Designing a minibinder against a FidL-like protein

A surface made largely of β-strands poses a double chemical problem: its exposed polar groups need hydrogen-bond partners once water is displaced, and its side chains need a complementary shape. The target here, a FidL-like putative membrane protein from Vibrio cincinnatiensis, presents such a surface to a 91-residue minibinder. All structures and outcomes below are computed predictions, and none has been confirmed by experiment.

Target sequence: MNNVKFGLSLVATCSASIMAGYLYYQSTIYFSDSCRTTLNYITEQNNEKFSMDVDFVITFHKDQKGSIYISGKSELNGHQAFINKRQDFSYQHIDKRNYSIEIEKVTSLYNDNLEEEFIYHYAPTLALGNTRHLSFEKIASNTLLLSNRHTPMVTCVKDK

Starting binder: SKILIIISKYYDEDIDKVVVIINLIKGDKPKTYMFVFDKDADRDKIYKEKVDEMIKFLEQGEVLKKEILKILKEKQKFPGATITATIEIED

Predicted structure:
Amino acid sequence: MNNVKFGLSLVATCSASIMAGYLYYQSTIYFSDSCRTTLNYITEQNNEKFSMDVDFVITFHKDQKGSIYISGKSELNGHQAFINKRQDFSYQHIDKRNYSIEIEKVTSLYNDNLEEEFIYHYAPTLALGNTRHLSFEKIASNTLLLSNRHTPMVTCVKDK
Amino acid sequence: SKILIIISKYYDEDIDKVVVIINLIKGDKPKTYMFVFDKDADRDKIYKEKVDEMIKFLEQGEVLKKEILKILKEKQKFPGATITATIEIED
Repeated sequence: MNNVKFGLSLVATCSASIMAGYLYYQSTIYFSDSCRTTLNYITEQNNEKFSMDVDFVITFHKDQKGSIYISGKSELNGHQAFINKRQDFSYQHIDKRNYSIEIEKVTSLYNDNLEEEFIYHYAPTLALGNTRHLSFEKIASNTLLLSNRHTPMVTCVKDK
Repeated sequence: SKILIIISKYYDEDIDKVVVIINLIKGDKPKTYMFVFDKDADRDKIYKEKVDEMIKFLEQGEVLKKEILKILKEKQKFPGATITATIEIED
């Protein structure tokens, strides 16, 4: 019997088993889900009033990527602007239910006329390049709670 | 149908702002209200005002409002506390 052939076969089998285990583990901590919510965001700063009334559709993929579709209306000191944006993000598991999320690209869609500068100034958590640490918790069969390290932030409901 | 209410307040170091958040789920329709203020804003006063406004906006029966009000009044004693109330409605 050729010991070299047997040794190479053992290494190949073990390597394949380790790879399969790794891919299975990755499939359990990353997910493919979509959910939606409505956000009314209001801020008053330096005698300026900015508000947004928007729908969010958040989609996660198992390849550690996702998208947020934001559509609705904004108002700055009485002047209205329409929001229709797609934010592409990456997410990475940290531990337990905690993930790091970074907004990598913002695309203006049809009729979007809210400049990214206003998001940067009034809603910086949604700005390009922002990195957040969020935990995801299932609080009902179709409801996901997104929290920061202090408090629950957003509830998002899956479609049936 | 089910009503879930989560009301919270905190200081957000990442954006240097005081934040009050209300999450309301009525049936299958989630709604988040997020109020963001300068760091000098009186967080506890704003929190109390938004709690009172939420009580006014509840369209459910008088019993549900009383239960939620009791929980909110009790939790107002502890600044920074998150309030969670889940109420099942028979309709």

In the starting model, the binder's third strand pairs with the target strand running from T38 to E44, while its first and second strands meet the target between N148 and T155. Each trial alters the current lead, the best binder so far, and is compared with it.

Trial 1 combines D14E, D28E and F37Y, and ranks about the same. Binder E14 gains a salt bridge to target R132, while positions 28 and 37 still only graze the target. The added ion pair brings no evident net benefit, and the starting design remains the lead.

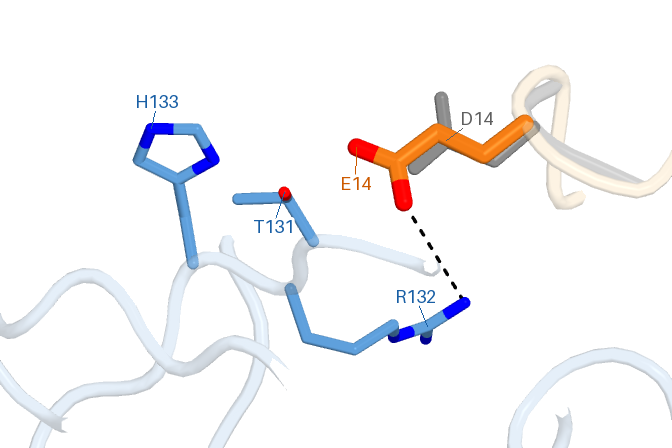
D14E near target T131, R132 and H133, with the old side chain gray, the new one orange and target residues blue. The close-ups each come from a single predicted structure, whose polar contacts are dashed; the discussion ignores those that don't recur across predictions.

Trial 2 makes the swap E67K, and predicted affinity increases. This position in the binder's second helix has no lasting target contact with either side chain, so direct contacts do not explain the gain. K67 is carried forward.

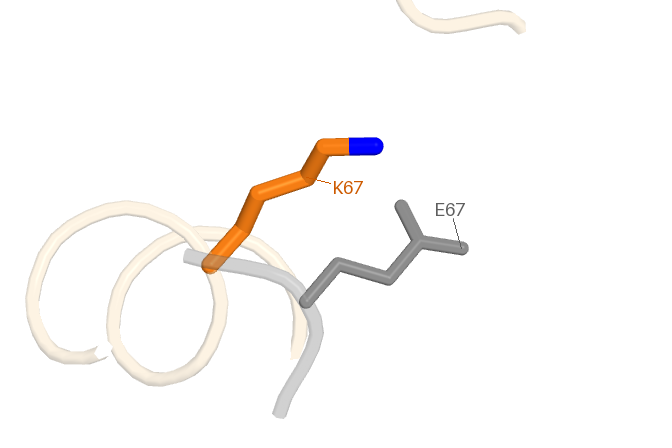
E67K, with the old binder overlaid on the new pose and no target residue close enough to draw.

In trial 3, I25F ranks worse. On the binder's second strand, isoleucine rests against target T155, whereas phenylalanine meets target T143. Binder N23 also loses its hydrogen bonds to target T155, suggesting that the ring disturbs the neighbouring polar contacts.

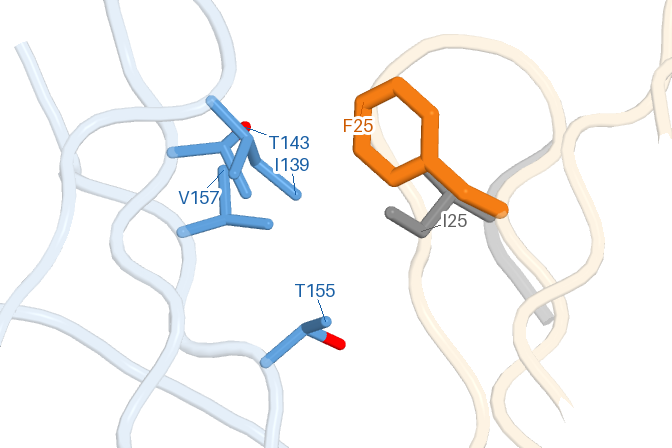
I25F with target I139, T143, T155 and V157.

Trial 4 introduces T84Y on the fourth strand, and predicted affinity decreases. Threonine hydrogen-bonds to target T151 and touches P152, but tyrosine finds no stable partner. The ring may be too large here, and contacts gained elsewhere do not compensate.

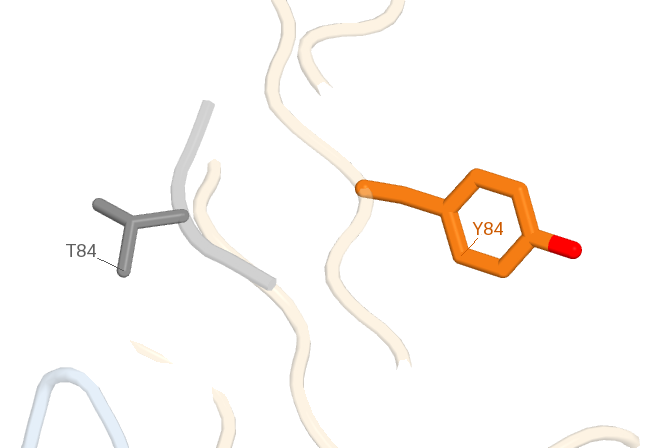
T84Y, with the old binder overlaid on the new pose and no target residue within drawing range.

Trial 5 brings together L4K, P30S and Q76K, and ranks better. On the binder's third strand, proline lies against target T37, T155 and V157; serine instead hydrogen-bonds to target T37 and the backbones of T38 and T155. Serine has both a hydroxyl and the backbone NH that proline lacks, which plausibly suits strand pairing. Neither new lysine engages the target, although binder I46 and K50 now reach target I42. No swap is isolated, and all three enter the current lead.

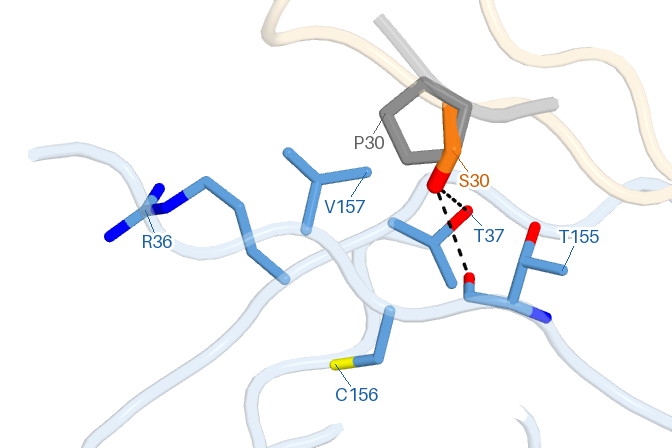
P30S with target R36, T37, T155, C156 and V157.

With I68L in trial 6, predicted affinity is essentially unchanged. Neither isomer holds a target contact from the second helix. Binder S30 picks up further contacts without evident benefit, and the swap is not kept.

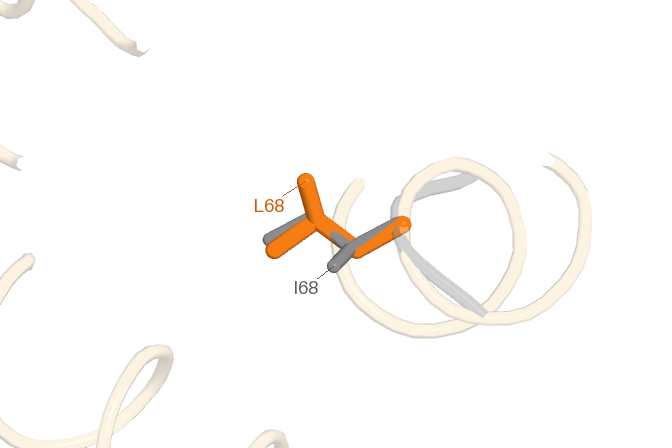
I68L, with no target residue near enough to draw.

Trial 7, S8M, ranks worse. On the first strand, serine's hydrogen bond to target T151 gives way to methionine's nonpolar contact with P152. Binder N23 and T82 also lose bonds to the backbone of target M153 and H150, respectively, so the longer side chain may unsettle this region.

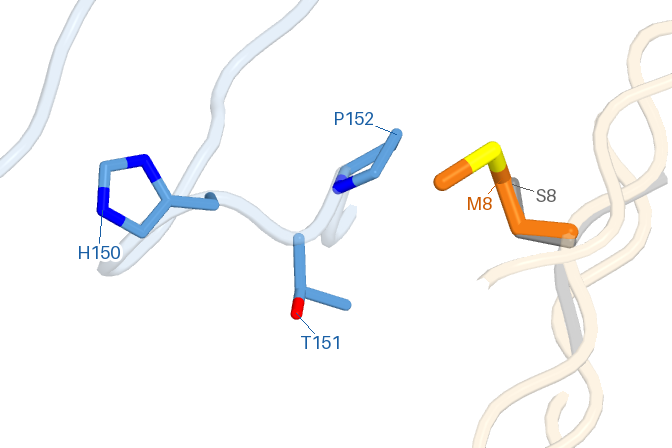
S8M with target H150, T151 and P152.

Trial 8 tests S30T, and the ranking holds level. Threonine gives up serine's bonds to target T37 and T38, but nestles against target T37, T155 and V157 and hydrogen-bonds to T155. The exchange appears roughly even, and the lead retains serine.

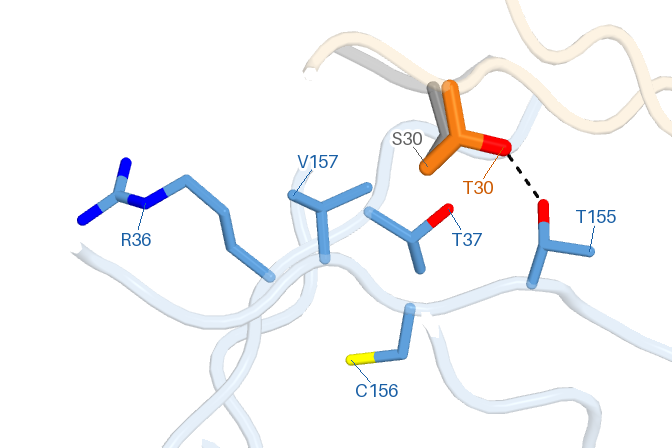
S30T with target R36, T37, T155, C156 and V157.

Trial 9 combines D12N, K17Y and N23L, and predicted affinity decreases. Binder position 12 still lacks a regular partner, and Y17 preserves the hydrogen bond to target Q45. L23 still touches target V154 and T155, but cannot reproduce asparagine's hydrogen bonds to M153 and T155. That loss is a likely cause, though the swaps are not separated.

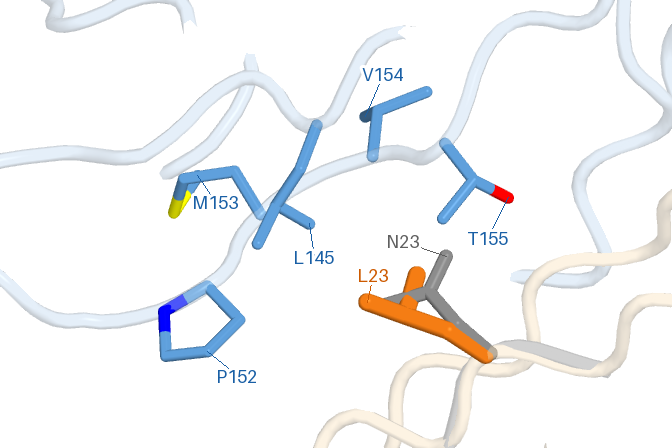
N23L with target L145, P152, M153, V154 and T155.

In trial 10, F37W leaves predicted affinity about where it was. The larger ring on the third strand touches target T43 as well as E44, while binder I46 loses contact with target I42. The changes may offset each other, and phenylalanine stays.

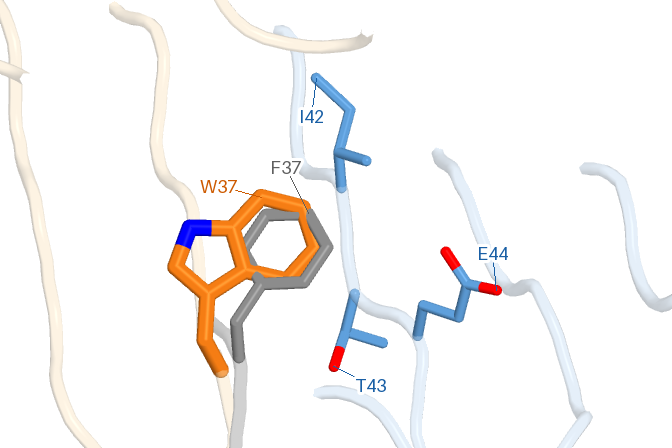
F37W with target I42, T43 and E44.

Trial 11 applies D14G, S30P and F37Y, and ranks worse. Binder position 14 remains unengaged, and Y37 meets target E44 as phenylalanine does. Proline replaces serine's hydrogen bonds with nonpolar contact to target T155 and V157, and binder S8, N23 and T82 lose bonds too. Together with trial 5, this points toward position 30 without isolating it.

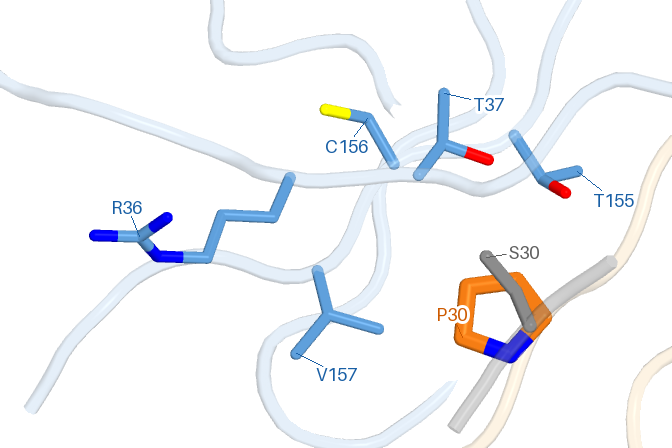
S30P with target R36, T37, T155, C156 and V157.

For Y33A, D38E and T84Q in trial 12, predicted affinity decreases. Binder E38 settles against target Q45, and binder Q84 hydrogen-bonds to target T151. Alanine, however, scarcely reaches target N40, which the tyrosine had covered, and binder F37, I46 and T82 lose contacts. Thinner packing along the paired strand may outweigh the gains.

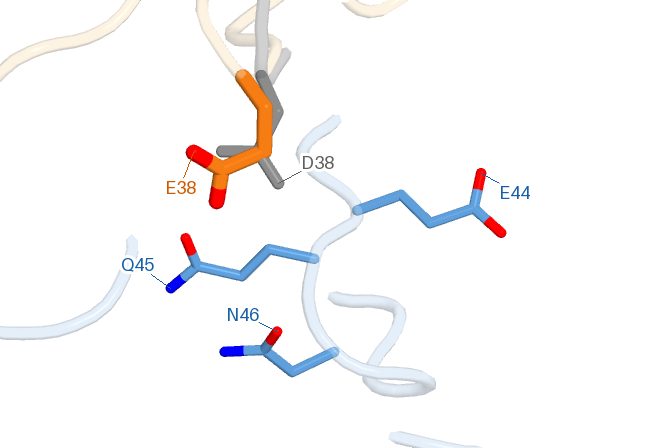
D38E with target E44, Q45 and N46.

Trial 13 makes K29A, T32E and F37Y, and ranks far worse. Binder position 29 stays marginal, and position 37 loses target E44. E32 keeps threonine's strand pairing and contact with target L39, and extends to target T37, V154 and T155. Meanwhile binder N23 loses contact with V154 and its bond to the T155 backbone. Glutamate may crowd the asparagine and be costly to bury, though its share of the loss is uncertain.

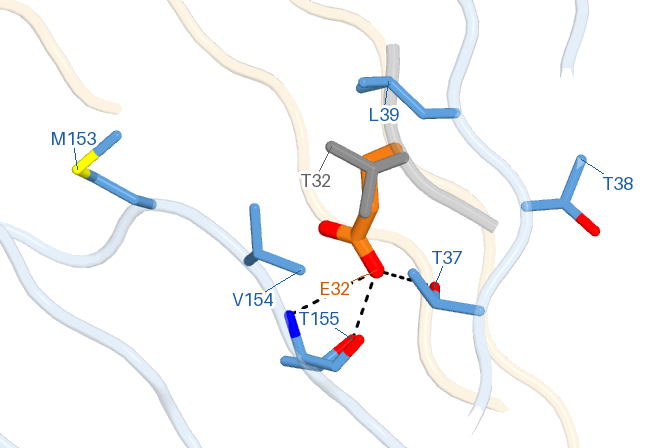
T32E with target T37, T38, L39, M153, V154 and T155.

Trial 14 tests N23Y alone, and predicted affinity decreases sharply. Tyrosine spreads over target L145 and P152 through T155 and bonds to the P152 and M153 backbones, but asparagine's bonds to T155 disappear. Binder S8, I25 and S30 also lose interactions. Given the leucine result, the site appears to favor a compact amide over broader nonpolar coverage.

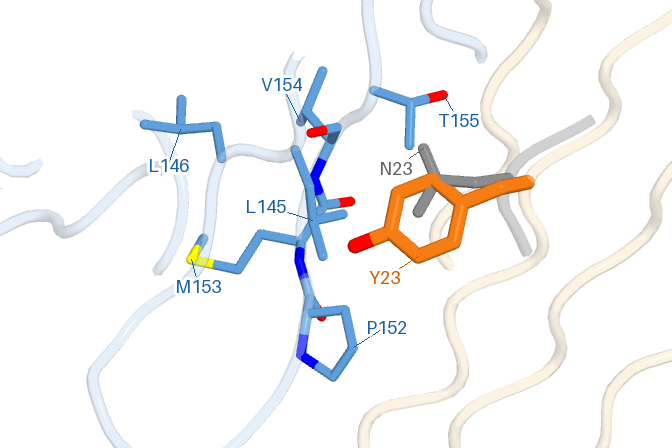
N23Y with target L145, L146 and P152 through T155.

Trial 15 combines S8N, T32H and F37K, and ranks far worse. Binder N8 keeps a hydrogen bond to target T151, and binder K37 forms a salt bridge with target E44. H32 loses threonine's pairing with target T38 and contact with L39, turning to target V154 and T155, while binder N23 loses its bonds to the target backbone. The resemblance to trial 13 suggests crowding from position 32, which new salt bridges here and elsewhere do not offset.

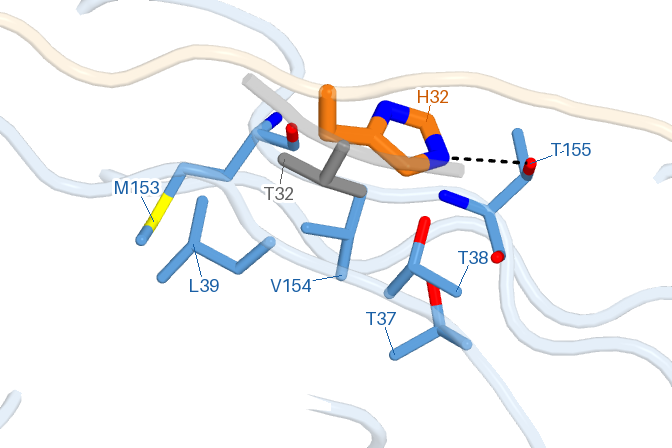
T32H with target T37, T38, L39, M153, V154 and T155.

Trial 16, I21V, ranks about the same. The shorter side chain on the second strand still reaches target M153. Binder N23 loses its bond to that residue's backbone, while binder F37 gains contact with target I42. Valine seems tolerated but is not adopted.

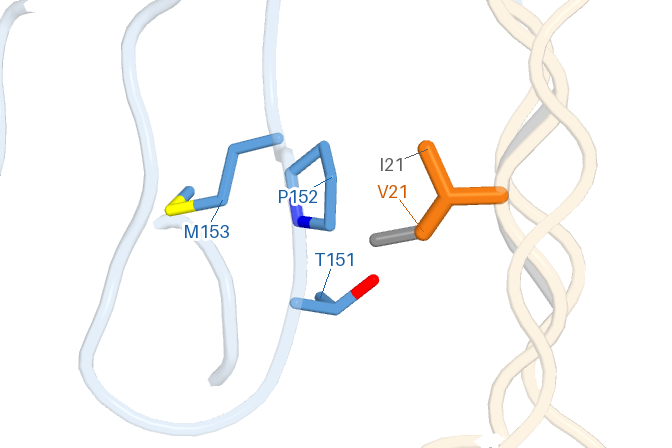
I21V with target T151, P152 and M153.

The best design is that of trial 5, which carries L4K, P30S, E67K and Q76K. It ranks far better than the start, and its interface is predicted with confidence.

Final binder: SKIKIIISKYYDEDIDKVVVIINLIKGDKSKTYMFVFDKDADRDKIYKEKVDEMIKFLEQGEVLKKKILKILKEKKKFPGATITATIEIED

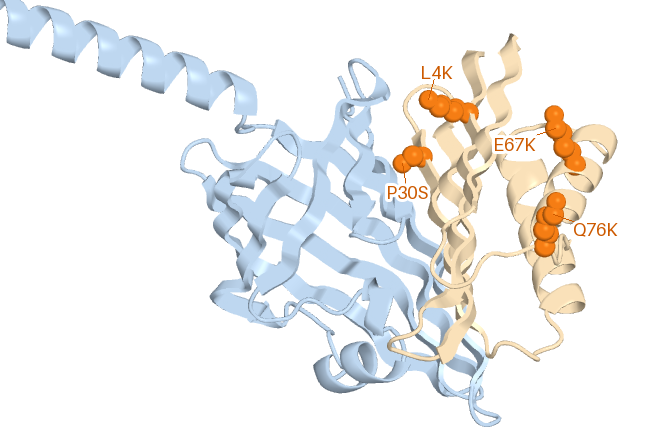
The final complex, with the target pale blue, the binder pale orange and side chains that differ from the start as orange spheres.

Against this target, the predictions favor a binder strand whose positions 30, 32, 34 and 36 pair with the backbone of target T38, N40 and I42. Serine or threonine suits binder position 30, and compact threonine suits position 32. Around this pairing, binder M34 lies against target L39, Y41, L126 and M153, while the binder's aromatic Y33, F35 and F37 cover target N40, I42 and E44. Positions 34 to 36 are never varied, so their value is inferred from the structure alone.

Along target T151 to T155, the predictions favor small polar binder residues, S8 and especially N23, flanked by isoleucine or valine at 21 and isoleucine at 25. They disfavor methionine at 8 and the aromatic rings tried at 23, 25 and 84. Combined swaps also argue, less directly, against proline at 30, leucine at 23, glutamate or histidine at 32, and alanine at 33. Added salt bridges accompany no improvement, and the gain from K67 remains unexplained. Overall, predicted affinity is best served by side chains that leave room for hydrogen bonds to the target's backbone.